# Substitutions in a minibinder against a bS18 acetyltransferase

A phenylalanine on a strand, flanked by aliphatic side chains, is the landmark of this site on the [ribosomal protein bS18]-alanine N-acetyltransferase from Acidobacteriota. All structures and binding changes here are computed predictions, not experimental observations.

Target: MSKPHRIRPIEPAHIAALIELGRETNLSPWAAHDYLSELKDKNSIMLRLETDENRTIGFIVGRLITCADAVAVDAEIYNIAVSPEHQQEGNGQMLFDEFLRHCRERDVRRIWLEVRVSNEQAIAFYVRNSFAVQQLRKDLYRAPAEDGFLMSRTL

Starting binder: SKKVDRARRLLWAIGVKLKDEKAEVEEINSLLLNIMETIKKMSKEEKEEGQKIVEKVQKEFGLENNAVLQLIMIILKQ

The binder has 78 residues, so every residue numbered above 100 below is the target's. Binder helix 4 covers the landmark, Phe149, along with Val117 and Ile123, while helix 2 lies against Ala124, Val127 and the following loop. Each candidate is made from the baseline, meaning the best design so far, and compared with it.

## Ile28→Val + Asn29→Gln

With Ile28→Val + Asn29→Gln in helix 2, predicted binding is much weaker, and no reliable pose emerges. Ile28 has no steady target contact, but Asn29 hydrogen-bonds to the backbone of Val127 and Phe131. Glutamine's extra methylene may misplace the amide, though the valine could also disturb the binder's own packing.

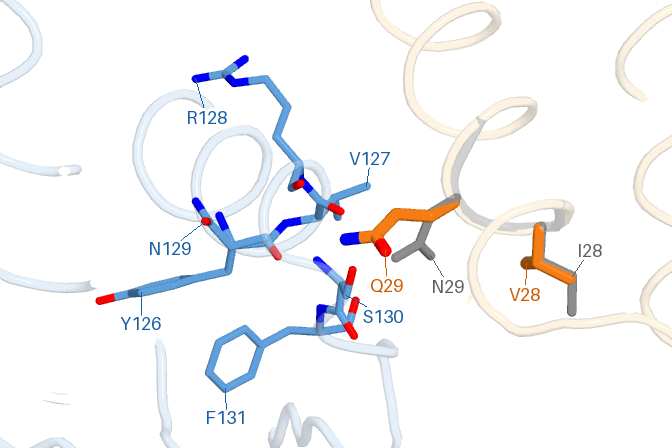
Ile28→Val + Asn29→Gln overlaid on the earlier pose near target Val127 and Phe131, with old side chains gray, new ones orange and target residues blue. These views use one predicted model apiece and draw its polar contacts as dashes; the text goes by what most predictions agree on, which may be fewer bonds.

## Leu33→Met + Ile74→Leu

Leu33→Met + Ile74→Leu makes the modelled interaction far weaker. In the baseline, Leu33 on helix 2 rests against Ala124, Val127 and Arg128, and Ile74 on helix 4 meets Val117 and Phe149. The candidate cannot be placed confidently although both replacements are hydrophobic, which suggests that shape matters at one or both positions.

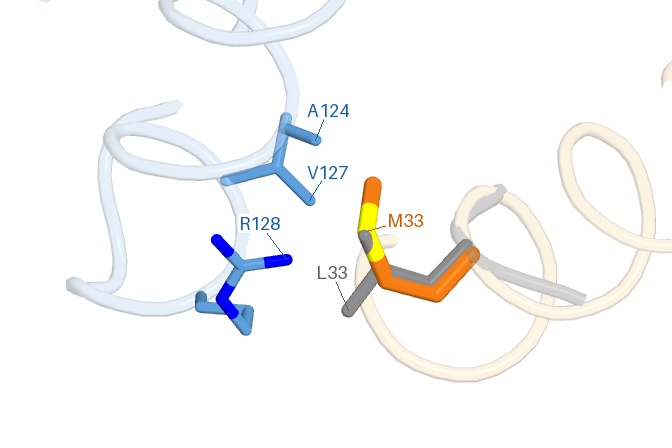
Leu33→Met overlaid on the earlier pose, beside target Ala124, Val127 and Arg128.

## Asn34→Glu

The predicted effect of Asn34→Glu is positive, and this candidate becomes the baseline. Neither side chain at this helix 2 position touches the target steadily, so contacts do not explain the gain. Glutamate's greater helix propensity is one possible reason.

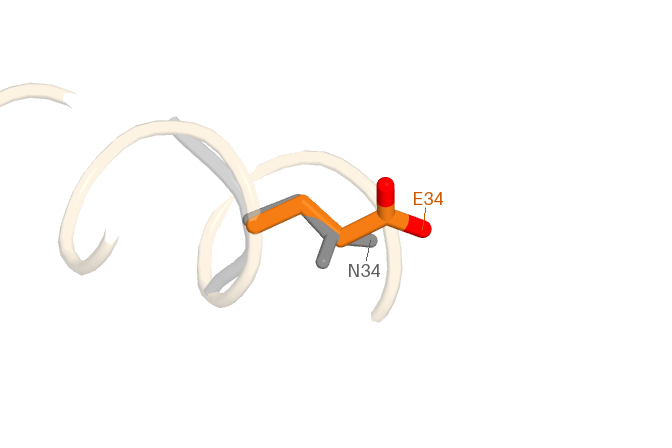
Asn34→Glu, with no target residue near enough to draw.

## Gln70→Leu

Gln70→Leu leaves predicted binding essentially unchanged, and the baseline stays. Both side chains lean on Leu136 from helix 4, so glutamine's methylenes may already supply much of the nonpolar contact that leucine offers.

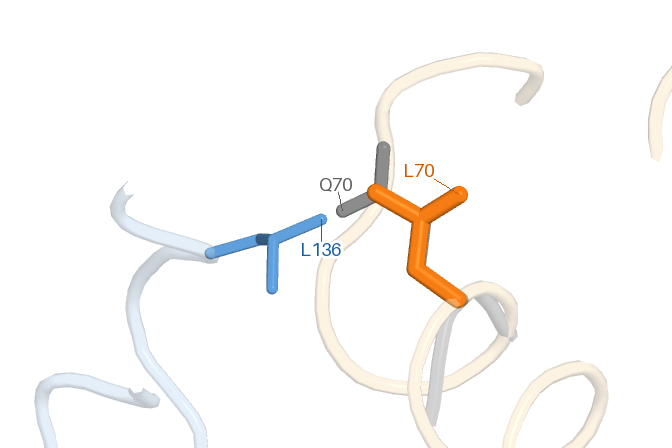
Gln70→Leu beside target Leu136.

## Leu32→Met + Val68→Phe

The modelled interaction gets much weaker with Leu32→Met + Val68→Phe. On helix 2, leucine's packing against Val127 dwindles to a graze with methionine. On helix 4, phenylalanine reaches Ala132, whereas valine only brushed Val133. Looser coverage of Val127, the ring's bulk, or both could be responsible.

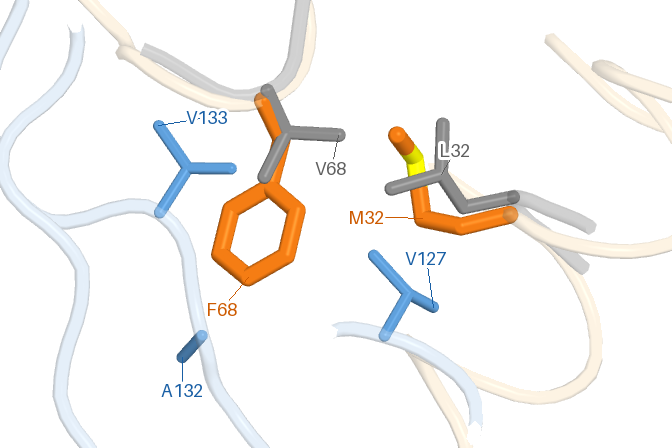
Leu32→Met + Val68→Phe with target Val127, Ala132 and Val133.

## Val25→Leu + Leu33→Lys

Val25→Leu + Leu33→Lys has a strongly negative predicted effect and yields no dependable pose. Val25 on helix 2 normally sits against Ala132, where leucine may be too large. Lysine, meanwhile, would bring a positive charge to Leu33's largely nonpolar patch, next to the positive Arg128.

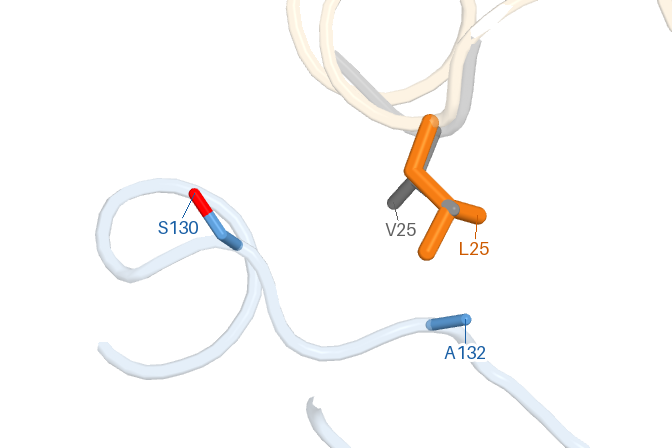
Val25→Leu overlaid on the earlier pose, near target Ser130 and Ala132.

## Ala67→Glu + Ile74→Met

Predicted binding is far weaker for Ala67→Glu + Ile74→Met, both in helix 4. Glutamate keeps alanine's contact with Val133 but trades Gln135 for Gln134, while methionine adds Leu136 to Val117 and Phe149. Elsewhere, binder Gln70 loses Leu136 and Gln78 gains Ser118. The longer side chains may shift the helix into a poorer fit despite the new contacts.

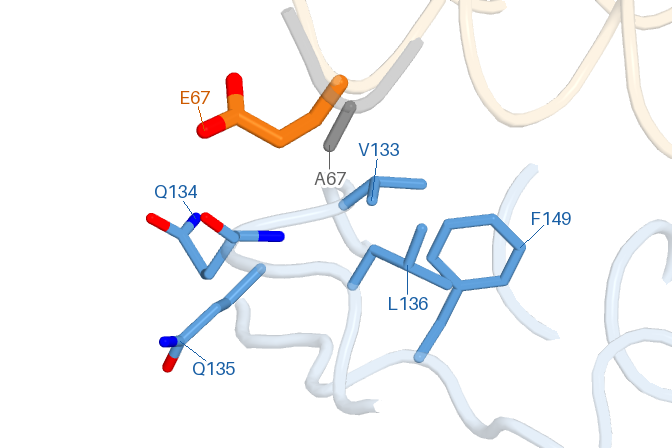
Ala67→Glu against target Val133 through Leu136 and Phe149.

## Leu33→Tyr + Val68→Trp

Leu33→Tyr + Val68→Trp weakens the modelled interaction sharply, leaving no trustworthy pose. Tyrosine has to fit where leucine met Ala124, Val127 and Arg128, and tryptophan replaces a valine that scarcely reached Val133. Either ring could hold the binder away from the surface.

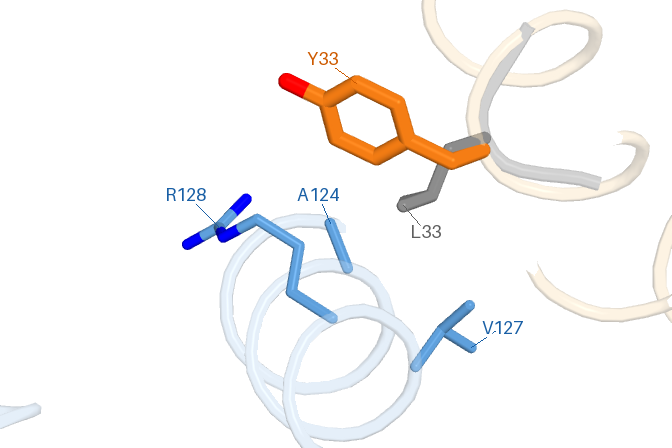
Leu33→Tyr with target Ala124, Val127 and Arg128.

## Lys59→Glu + Gln70→Leu

With Lys59→Glu + Gln70→Leu, predicted binding is stronger, and both substitutions enter the baseline. Position 70 keeps its Leu136 contact, while position 59 on helix 3 has no steady target contact before or after. Since Gln70→Leu alone was neutral, Lys59→Glu appears to matter, by itself or with the leucine. The contacts do not show why.

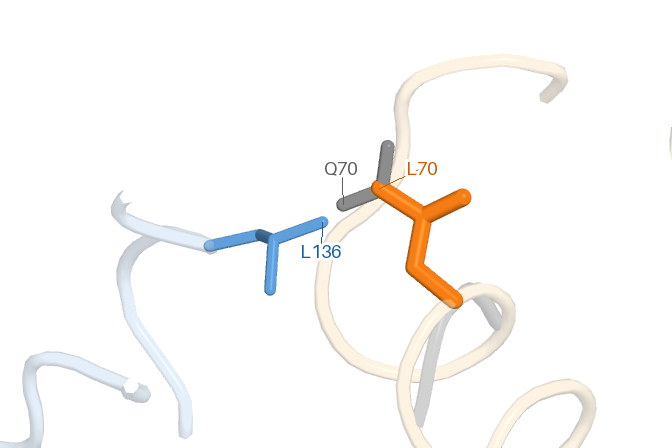
Gln70→Leu next to target Leu136.

## Gln78→Asn

Gln78→Asn has a neutral predicted effect and is not kept. At the binder's C-terminus, glutamine only skims Val117, Ser118 and Glu120, whereas asparagine hydrogen-bonds to Glu120. Such a bond may gain little over the bonds to water that it replaces.

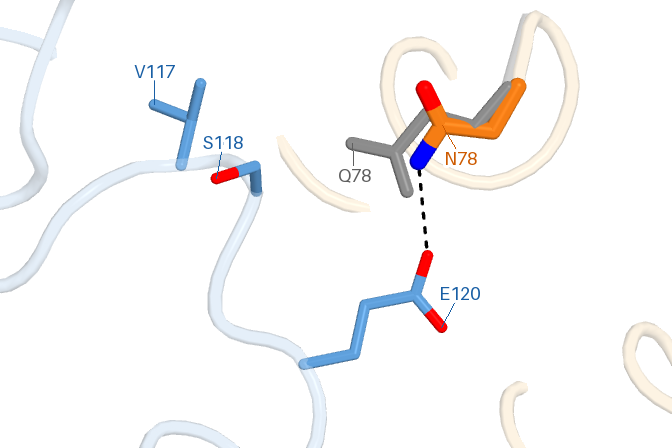
Gln78→Asn near target Val117, Ser118 and Glu120.

## Asp5→Glu + Gln78→Arg

The modelled interaction gets stronger with Asp5→Glu + Gln78→Arg, and both are carried forward. Where glutamine made only glancing contact, arginine lies against Ser118, hydrogen-bonds to its backbone and forms a salt bridge with Glu120. Position 5 on helix 1 has no steady target contact in either form. Arginine's reach and charge are the likelier explanation, although this candidate does not separate the two substitutions.

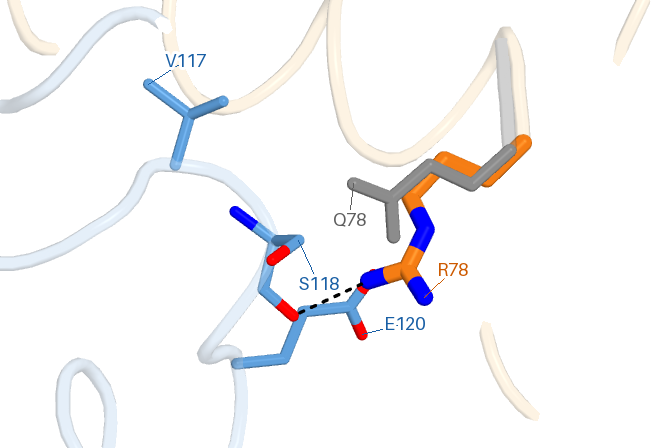
Gln78→Arg near target Val117, Ser118 and Glu120.

## Val25→Tyr + Arg78→Met

For Val25→Tyr + Arg78→Met, the predicted effect is strongly negative, and the binder's placement becomes uncertain. Methionine cannot reproduce arginine's salt bridge with Glu120, and tyrosine puts a large ring where valine met Ala132. Either change could account for the loss.

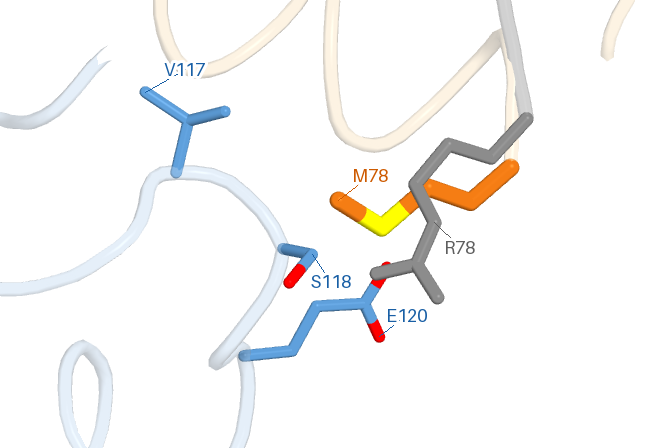
Arg78→Met with target Val117, Ser118 and Glu120.

## Asn29→Met + Arg78→Lys

Asn29→Met + Arg78→Lys gives much weaker predicted binding and no convincing pose. Methionine lacks the amide that bonds to the backbone of Val127 and Phe131. Lysine keeps the charge facing Glu120 but gives up arginine's branched hydrogen-bonding group. Losing Asn29 looks the more drastic change chemically, though that is an inference.

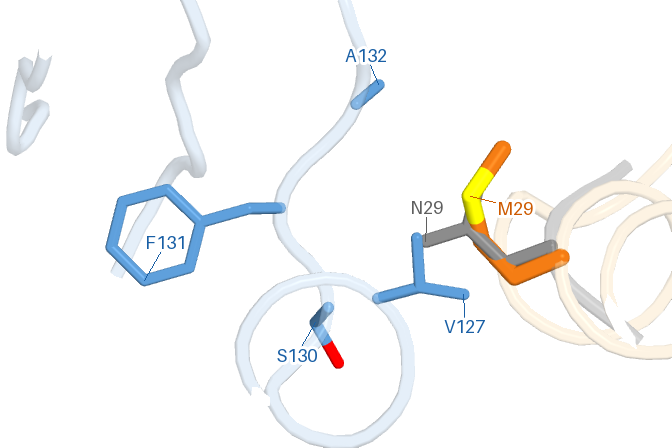
Asn29→Met beside target Val127, Ser130, Phe131 and Ala132.

## Met36→Gln

Met36→Gln alone makes the modelled interaction far weaker. Methionine on helix 2 covers Ala124, but with glutamine the binder adopts a different pose, in which the new residue touches Val133 and hydrogen-bonds to its backbone. The side chains are similar in length, so methionine's nonpolar character probably helps hold the original arrangement.

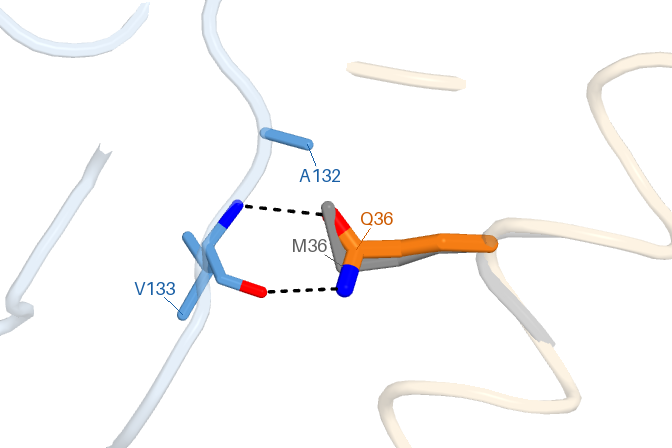
Met36→Gln near target Ala132 and Val133, with the old binder overlaid on the new pose.

## Leu71→Gly + Arg78→Ala

Predicted binding is much weaker after Leu71→Gly + Arg78→Ala. Leu71 on helix 4 presses against Ile123 and Phe149, whereas glycine hardly reaches the target and tends to destabilize helices. Alanine drops arginine's contacts with Ser118 and Glu120. The effects also spread: binder Leu32 loses Val127, Leu33 loses Arg128, Ala67 trades Val133 for Leu136, and Met36 gains Glu120 and Ile123. The binder seems to resettle around the missing side chains.

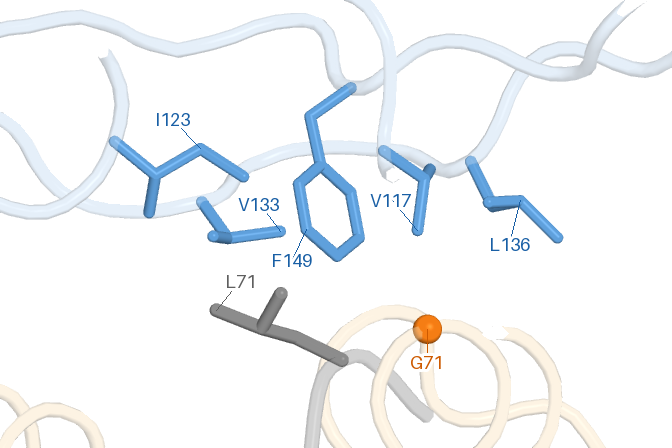
Leu71→Gly among target Val117, Ile123, Val133, Leu136 and Phe149.

## Leu70→Trp + Leu71→Trp

Leu70→Trp + Leu71→Trp has a large negative predicted effect, with no reliable pose to inspect. The leucines already cover Leu136, Ile123 and Phe149. Adjacent indole rings probably exceed the available space, however hydrophobic the patch is.

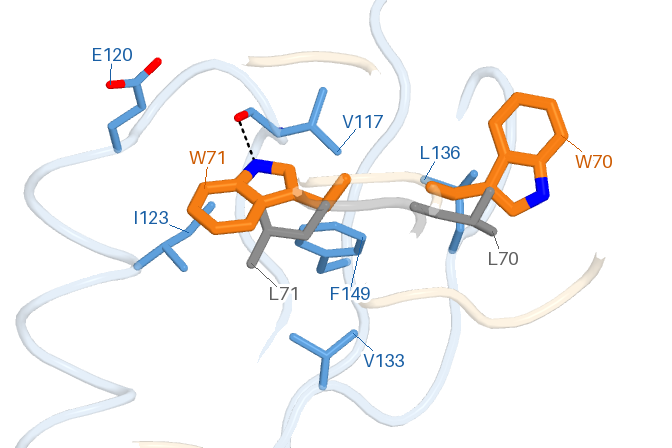
Leu70→Trp + Leu71→Trp with target residues including Ile123, Leu136 and Phe149.

## Glu26→Ala + Ala67→Val

The modelled interaction gets weaker with Glu26→Ala + Ala67→Val. Helix 2 loses the hydrogen bond from Glu26 to Ser130. In this baseline Ala67 lies against Val133, Gln134 and Gln135, and valine exchanges Gln134 for Phe149. Binder Val25, Leu70 and Leu71 also lose Ala132, Leu136 and Ile123, respectively. Valine may act as a wedge, though the missing hydrogen bond could contribute too.

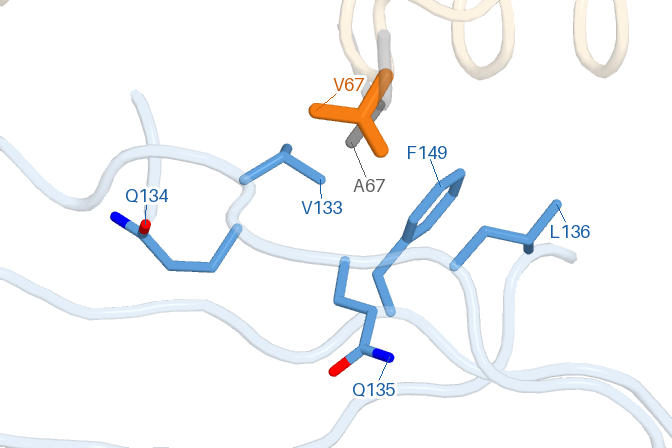
Ala67→Val against target Val133 through Leu136 and Phe149.

## Ala67→Ser + Leu71→Val

With Ala67→Ser + Leu71→Val, predicted binding is far weaker. Serine keeps Val133 and bonds to the backbone of Gln134 but loses Gln135, while valine keeps Phe149 and trades Ile123 for Val133. Binder Ile74 picks up Leu136 as Leu70 loses it, and Val25 leaves Ala132. The new hydrogen bond apparently cannot offset the disturbed packing.

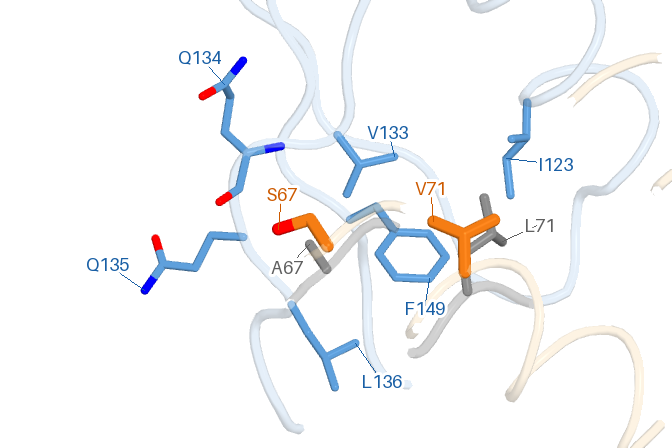
Ala67→Ser + Leu71→Val with target residues including Ile123, Gln134 and Phe149.

## The final design and what the target wants

The best design carries Asp5→Glu + Asn34→Glu + Lys59→Glu + Gln70→Leu + Gln78→Arg. Its predicted binding is much stronger than the starting binder's, and its interface is modelled with confidence.

Final binder: SKKVERARRLLWAIGVKLKDEKAEVEEINSLLLEIMETIKKMSKEEKEEGQKIVEKVQEEFGLENNAVLLLIMIILKR

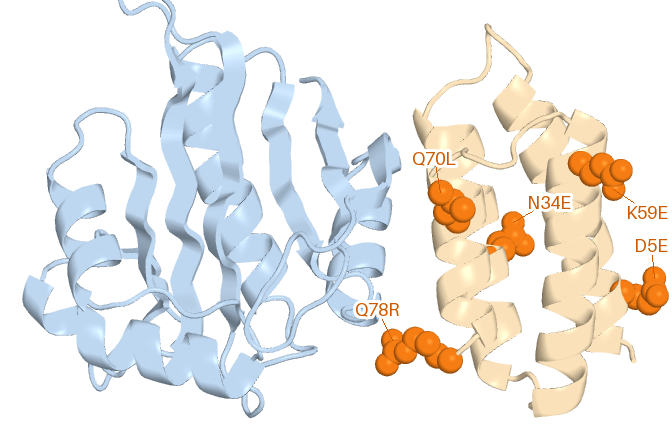
The final complex, with the target pale blue, the binder pale orange and side chains that differ from the start as orange spheres.

The predictions favor keeping the nonpolar center as it starts: Leu32, Leu33 and Met36 over target Ala124 and Val127, and Leu71 and Ile74 over Val117, Ile123 and Phe149. Of these, only Met36 is tested alone, so the others rest on paired substitutions. Small residues appear to suit the target strand, with Val25 against Ala132 and Ala67 against Val133 through Gln135. Position 70 accepts either glutamine or leucine beside Leu136.

Around that center, the favored designs have Asn29's short amide bonded to the target backbone, Glu26 at Ser130, and a long, positive Arg78 reaching Ser118 and Glu120. They also carry glutamates away from the interface, whose role the contacts leave unexplained. The predictions argue against crowding the interface with aromatic rings, shortening Leu71, or placing polar groups on the nonpolar patch, even when a new hydrogen bond appears.